The target is a bacterial DUF7660 domain-containing protein, shown here by what may be just one of its domains: MDLHEQLAEVMDATTFLAFVHALAADKRANNAWENTNVEAFLDAAIAWAEVSEFGIRQGLSPSNPWAQFATFLYCGKIYE

The starting binder is an antibody Fv, with VH and VL each numbered sequentially: VH: EVQLVESGGGLVQPGGSLRLSCAASGFTQGIKKFHWVRQAPGKGLEWVARINPQDGNRRYADSVKGRFTISADTSKNTAYLQMNSLRAEDTAVYYCSRKIHSGGKIQEVWGQGTLVTVSS VL: DIQMTQSPSSLSASVGDRVTITCRASQDIEFFLAWYQQKPGKAPKLLIYSASNLESGVPSRFSGSRSGTDFTLTISSLQPEDFATYYCQQSDQYPYTFGQGTKVEIK

This is the structural model for those sequences.
Amino acid sequence: MDLHEQLAEVMDATTFLAFVHALAADKRANNAWENTNVEAFLDAAIAWAEVSEFGIRQGLSPSNPWAQFATFLYCGKIYE
Amino acid sequence: EVQLVESGGGLVQPGGSLRLSCAASGFTQGIKKFHWVRQAPGKGLEWVARINPQDGNRRYADSVKGRFTISADTSKNTAYLQMNSLRAEDTAVYYCSRKIHSGGKIQEVWGQGTLVTVSS
Amino acid sequence: DIQMTQSPSSLSASVGDRVTITCRASQDIEFFLAWYQQKPGKAPKLLIYSASNLESGVPSRFSGSRSGTDFTLTISSLQPEDFATYYCQQSDQYPYTFGQGTKVEIK
């Protein structure tokens, strides 16, 4: 199951942690990350959260905060 | 208030070299990501390269890998594109761009472009 | 590389028309899709980021939507200043590929 598919499955702590394991493995495989240090990663995740109402503007539901948190971390990888 | 200005374009023969500059002004914060995007006459947009001075990460389109080098001088708030082994297909207007996030808002700034013509 | 296929390549429309431009990604890119407007001799201007979010200062007649890997830019009531070429771009993975563009012309 690829990273996009695992992200789409996030709904609780168990599926969230499975996604984070996959994200960490993705970094180790040296896939092309936009943000490659901790500061850049956090800045990107924060920027996304602030401009998107924590993903609500992109269709994420406040009733599933686990998906919001997982998307936050995914944006740390690729958000500019 | 924020601006990007490209310079360094011109006419060059195949196999030649040019160095483009992208000077940023009006920004209140330091090192930020810069992108180069090019557009051949009458054609669409093609992403070329990106630098993130914060982590030293550079990325290139396959069409320019090994020939172009992106760099930045944070003290001058300027990005550069060193173009070597130029080919006719590198003829294009070269734009630099930069995304800004501030106060929960997004802004993307583009320069007006600098023309590179590679011709015998 | 991710291919971004725009349709149509060109269209003719009148002021006041509703205009729809589509962009299909060759693989899943989540919401990491931007729409740009470009007028002759000018740099591109960002209209929509993250598939559906309006850039600051962009008129509300512009909107973006996503259905899977299909993305749509809509201009609800075309204005004279909207005659331009429109590009989509994905930013999910390198290289950040653009669509080939859609030219919107005066009918």

All structures and binding outcomes here come from computed models of the complex, not from measurements.

Do asparagine in place of VL Asp28 and arginine in place of VL Glu30 make for a better or a worse predicted binder? A worse one, so the starting design remains the template, the design on which the next mutations are made. Both original CDR-L1 residues rest against the target's His4, whereas the variant cannot be placed on the target with confidence. Trading two negative charges for a neutral amide and a positive charge may suit that histidine poorly, but there are no reliable new contacts to confirm this.

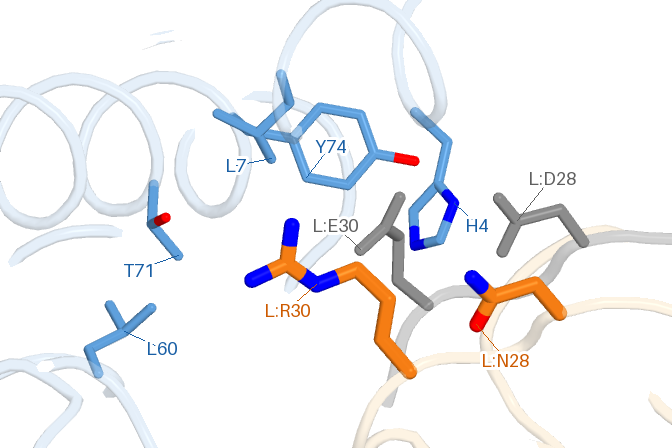
Asn28 and Arg30 of VL near the target's His4, Leu7 and Tyr74, with old side chains in gray, new ones in orange and target residues in blue. Only one of the repeated predictions is pictured each time, with dashes for its possible hydrogen bonds; the discussion ignores those that don't recur across predictions.

Does arginine in place of VL Tyr96 improve predicted binding? Yes, it does, and the mutation enters the template. In CDR-L3, the tyrosine makes a hydrogen bond to the target's Glu34. Arginine forms salt bridges with both Glu34 and Glu80, so the gain probably comes from setting a long, positively charged side chain within reach of two carboxylates.

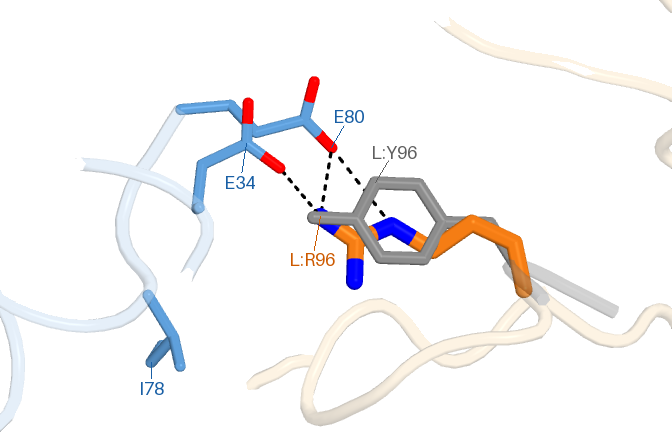
Arginine in place of VL Tyr96, with the target's Glu34, Ile78 and Glu80.

Is the variant with asparagine in place of VH His101 and proline in place of VL Phe32 predicted to bind more strongly? No, it appears to bind far more weakly, and the template stands. His101, in CDR-H3, lies against the target's Ala47 and Tyr79 and hydrogen-bonds to the backbone of Glu80. Phe32, in CDR-L1, covers the target's Tyr74, Cys75 and Ile78. The variant has no dependable pose. Losing two aromatic rings plausibly removes much of the packing, and proline may also distort its loop, but the damage cannot be divided between the mutations.

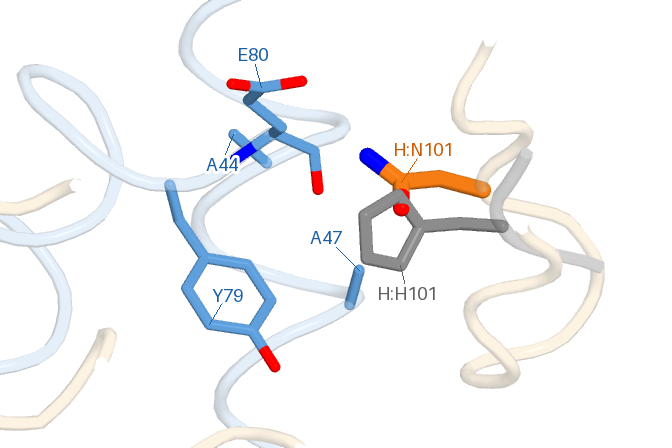
Asparagine in place of VH His101, with the target's Ala44, Ala47, Tyr79 and Glu80.

Is phenylalanine in place of VL Tyr94 bad news for binding? No, it is good news: predicted binding rises, and the template takes up Phe94. This CDR-L3 ring gives up its hydrogen bond to the target's Glu34, but still leans on that residue and now meets Ala32 too. VH Asn57 also comes to rest on the target's Thr36. With several basic binder residues already pairing with Glu34, the hydroxyl may be worth less than a well-seated nonpolar ring.

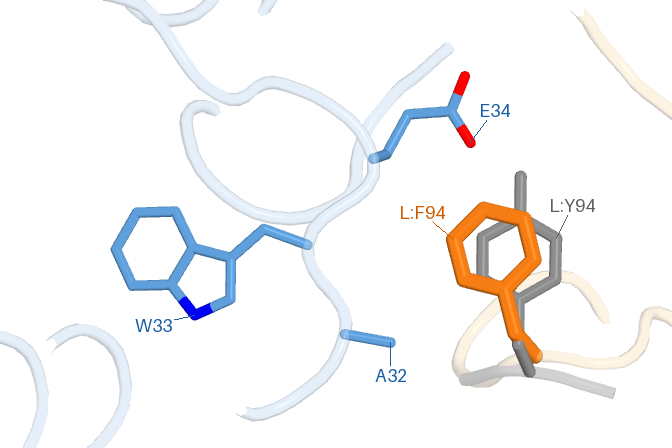
Phenylalanine in place of VL Tyr94, with the target's Ala32, Trp33 and Glu34.

Would methionine in place of VH Arg50, together with phenylalanine in place of VL Asp92, give a better or a worse binder? A worse one, by prediction, and neither is kept. In CDR-H2, Arg50 forms a salt bridge and a backbone hydrogen bond with the target's Glu34, while methionine makes no lasting contact. In CDR-L3, Asp92 hydrogen-bonds to the target's His4 and Tyr74, which phenylalanine exchanges for packing on Ile78. VH His101 loses its hydrogen bonds as well. The new contacts, including some elsewhere, seem not to repay these losses, though neither mutation can be singled out.

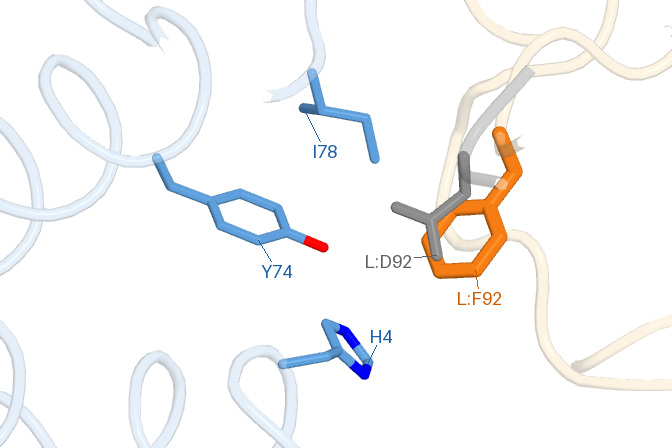
Phenylalanine in place of VL Asp92, with the target's His4, Tyr74 and Ile78.

Do alanine in place of VL Ile29 and arginine in place of VL Ser50 make this a better predicted binder? No, a far worse one, and both are discarded. Position 29, in CDR-L1, has no steady hold on the target with either side chain. Ser50, in CDR-L2, only grazes the target's Gln58 and Tyr79, whereas arginine packs against and hydrogen-bonds to both, and reaches Val51 and Ser52. Meanwhile, VL Asn53 loses touch with the target's Arg57, and VH Arg50 and His101 each lose a contact. The arginine may crowd the interface, or the alanine may leave its loop poorly supported. More contacts at one position need not mean a better design.

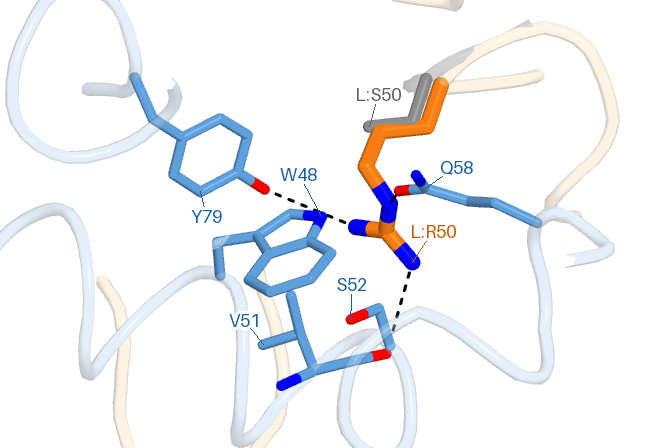
Arginine in place of VL Ser50, with the target's Val51, Ser52, Gln58 and Tyr79.

With arginine in place of VH Lys33 and serine in place of VH Asn57, is binding predicted to be stronger? No, it appears comparable, so the template is unchanged. At position 33, in CDR-H1, arginine preserves the salt bridge to the target's Glu34 and the hydrogen bond to Asn35, and adds packing on Glu80. The shorter serine, in CDR-H2, only brushes the target's Thr36, where asparagine packs. Either both mutations matter little or their effects cancel.

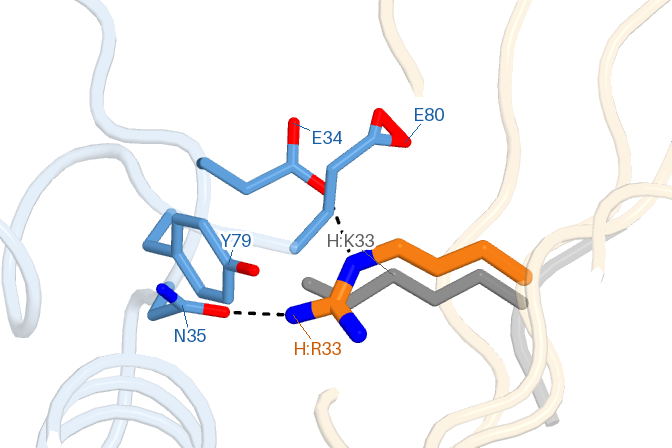
Arginine in place of VH Lys33, with the target's Glu34, Asn35 and Glu80.

Do asparagine in place of VL Ser52 and isoleucine in place of VL Asn53 spell trouble for binding? No, predicted binding improves, and both CDR-L2 mutations join the template. Where serine scarcely reaches the target's Arg57, asparagine hydrogen-bonds to that residue's backbone and to Gln58. Isoleucine keeps the packing on Arg57 and extends it to the target's Ser52. Nearby, the backbone of VL Ser50 gains a hydrogen bond to Gln58. A longer polar side chain beside a nonpolar one seems to fit this patch, although the credit belongs to the pair.

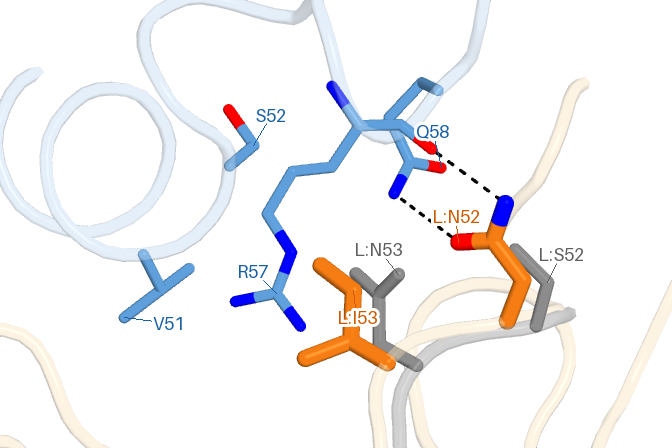
Asn52 and Ile53 of VL, with the target's Val51, Ser52, Arg57 and Gln58.

Does histidine in place of VH Arg50 turn the template into a better or a worse binder? Neither; it stays comparable in the prediction, and arginine is retained. Histidine loses the salt bridge to the target's Glu34 and hardly contacts that residue, while VH Ile106 picks up packing on the target's Val51. VH Lys33 and VL Arg96 may supply enough positive charge to make this bridge dispensable. It follows that losing the bridge need not be what hurts the earlier methionine and phenylalanine variant.

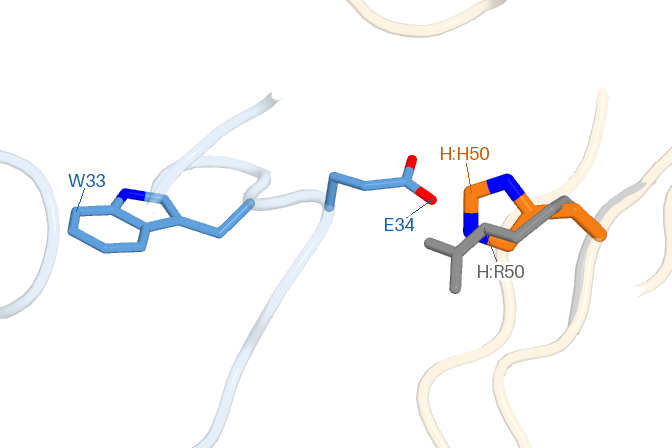
Histidine in place of VH Arg50, with the target's Trp33 and Glu34.

Do aspartate in place of VL Asn52 and histidine in place of VL Phe94 improve the modelled binding? No, they weaken it, and the template keeps its residues. Aspartate loses the hydrogen bonds to the target's Gln58 and Arg57 backbone, perhaps because it cannot donate them as an amide can. Histidine still meets the target's Ala32 but trades packing on Glu34 for a hydrogen bond. Like tyrosine, it is a polar ring in a design that trails its phenylalanine counterpart, though here the aspartate could account for the decline.

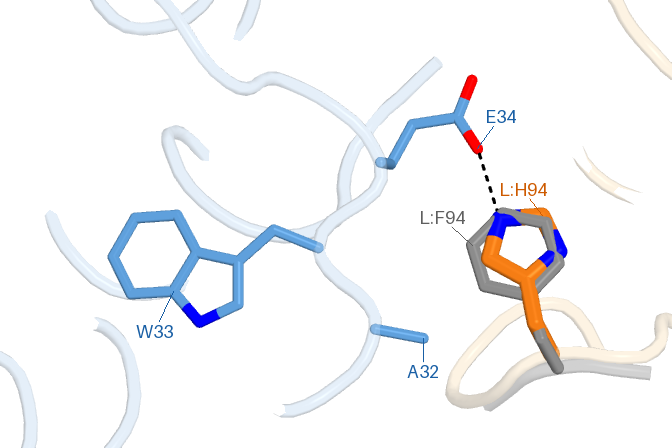
Histidine in place of VL Phe94, with the target's Ala32, Trp33 and Glu34.

Is the variant with glutamate in place of VL Asp92 expected to bind more strongly? No, it appears to bind more weakly, so this step is not carried forward. Both acids hydrogen-bond to the target's His4 and Tyr74, and the contacts therefore do not explain the difference. Possibly the longer, more flexible side chain pays more to hold the same arrangement.

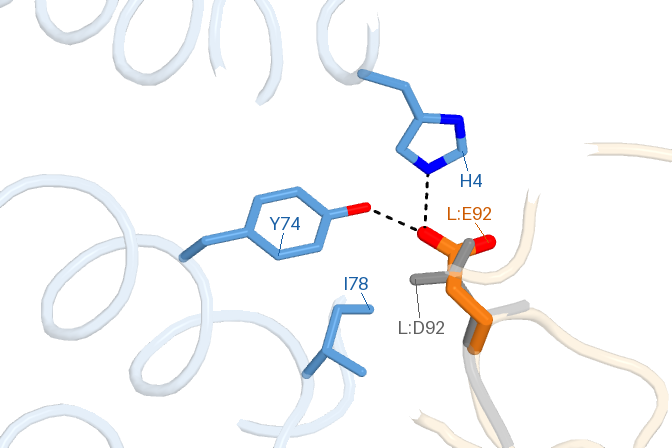
Glutamate in place of VL Asp92, with the target's His4, Tyr74 and Ile78.

Are tyrosine in place of VH Asp55 and phenylalanine in place of VH Arg59 bad news for binding? Yes, predicted binding suffers, and both CDR-H2 mutations are dropped. Asp55 hydrogen-bonds to the side chain and backbone of the target's Thr36, whereas tyrosine only packs, against Asn37 and Ala40. Neighbouring VH Gln54 loses its hydrogen bonds to the target's Asn37 and Asp43. Position 59 rests on the target's Ala32 either way. The disrupted polar network is a likely cause, although this step does not separate the two mutations.

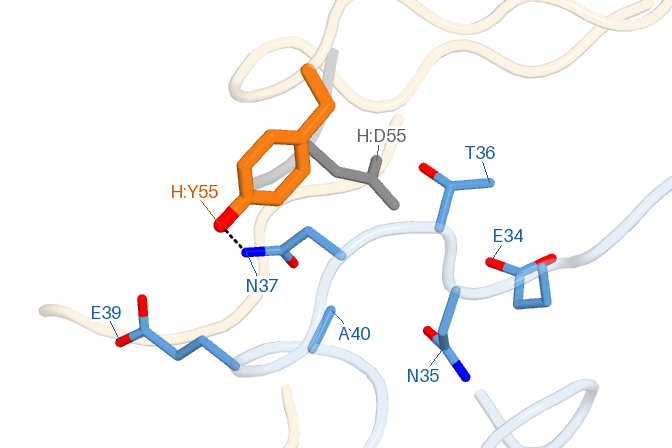
Tyrosine in place of VH Asp55, with the target's Thr36, Asn37 and Ala40.

Would isoleucine in place of VH Phe34 and methionine in place of VH Asn57 yield a better or a worse predicted binder? A better one, which becomes the template. Position 34, in CDR-H1, has no steady target contact before or after. Methionine keeps the packing on the target's Thr36 but gives up a hydrogen bond to the Trp33 backbone. Farther away, the framework residue VL Tyr49 leaves the target's Val51 to lie against Tyr79 and Glu80, with a hydrogen bond to the Glu80 backbone. The local contacts do not explain the gain, which may reflect a subtle reseating of the Fv by either mutation or both.

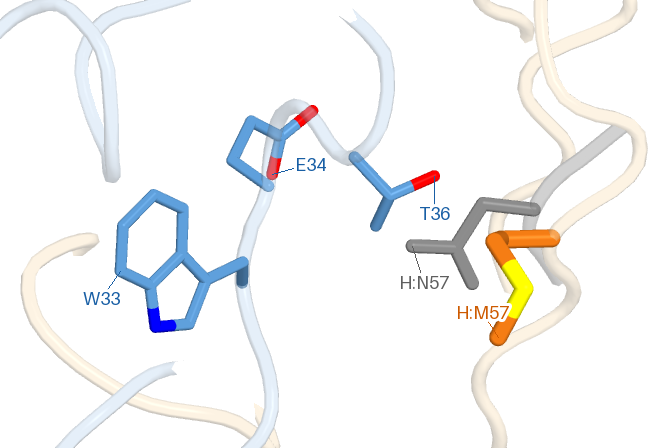
Methionine in place of VH Asn57, with the target's Trp33, Glu34 and Thr36.

Does asparagine in place of VH Gly104 make this a better binder? No, the prediction is about the same, and glycine stays. Both residues merely skim the target's Glu50 and Val51, so this CDR-H3 position seems to have room for an amide without offering it a partner.

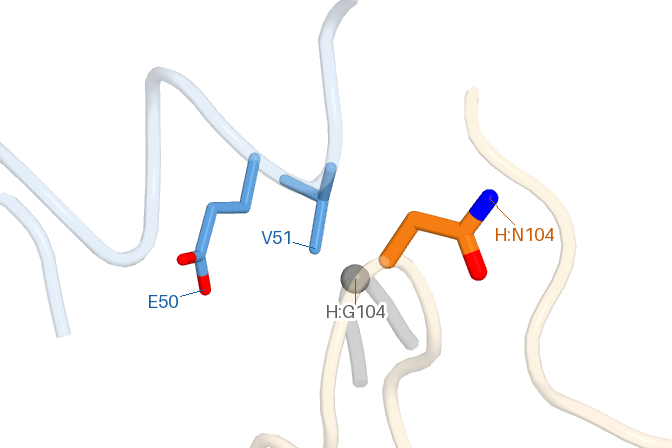
Asparagine in place of VH Gly104, with the target's Glu50 and Val51.

Is tyrosine in place of VH Asp55, now on its own, predicted to strengthen binding? No, it appears to weaken it greatly, and the template keeps aspartate. The ring spreads over the target's Asn37, Glu39 and Ala40, but the hydrogen bonds to Thr36 disappear, as does the one from the VH Gln54 backbone to Asn37. VH His35 and Lys99 also stop packing on the target's Glu80, although VL Arg96 gains a salt bridge to it. Made alone, this mutation suggests that the small hydrogen-bond acceptor anchors CDR-H2 in a way that a bulky ring cannot.

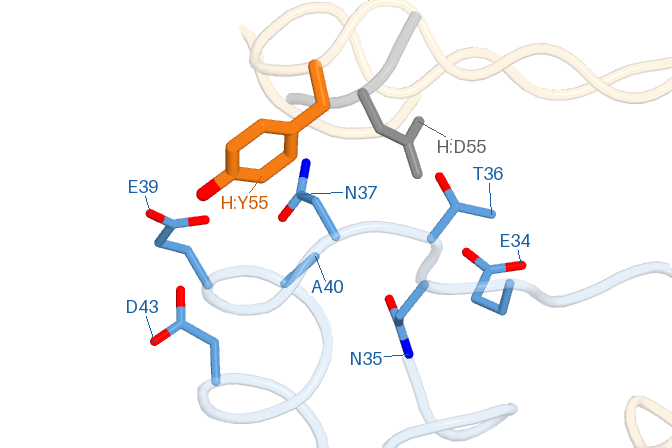
Tyrosine in place of VH Asp55, with the target's Thr36, Asn37, Glu39 and Ala40.

The best design overall carries Ile34 and Met57 in VH, and Asn52, Ile53, Phe94 and Arg96 in VL. Its interface is modelled with confidence, and it is predicted to bind far better than the starting design.

Its sequence is: VH: EVQLVESGGGLVQPGGSLRLSCAASGFTQGIKKIHWVRQAPGKGLEWVARINPQDGMRRYADSVKGRFTISADTSKNTAYLQMNSLRAEDTAVYYCSRKIHSGGKIQEVWGQGTLVTVSS VL: DIQMTQSPSSLSASVGDRVTITCRASQDIEFFLAWYQQKPGKAPKLLIYSANILESGVPSRFSGSRSGTDFTLTISSLQPEDFATYYCQQSDQFPRTFGQGTKVEIK

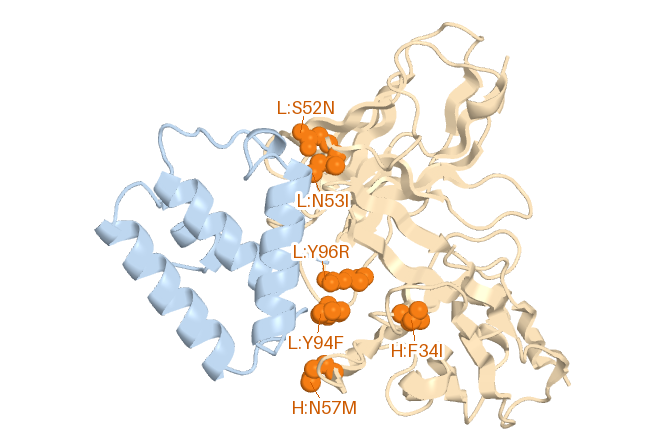
The whole final complex, with the target in pale blue, the binder in pale orange and the side chains that differ from the start as orange spheres.

For this target, the predictions favor positive charge around its Glu34 and Glu80, from VL Arg96 and a basic residue at VH 33, while VH 50 tolerates histidine. They favor a nonpolar ring at VL 94 beside the target's Ala32, and aspartate both at VH 55, for the target's Thr36, and at VL 92, for its His4 and Tyr74. In the models, VL Phe31, VL Phe32 and VH His101 provide aromatic packing on the target surface that includes Trp48, Tyr74, Cys75, Ile78 and Tyr79. Two changes are favored as pairs: an amide at VL 52 with isoleucine at VL 53, facing the target's Arg57 and Gln58, and isoleucine at VH 34 with methionine at VH 57.

The clearest things to avoid are tyrosine at VH 55 and even the modest lengthening of VL Asp92 to glutamate. On evidence from paired mutations only, the predictions also argue against replacing the acids at VL 28 and 30, removing the rings at VH 101 and VL 32, and enlarging VL Ser50 while trimming VL Ile29.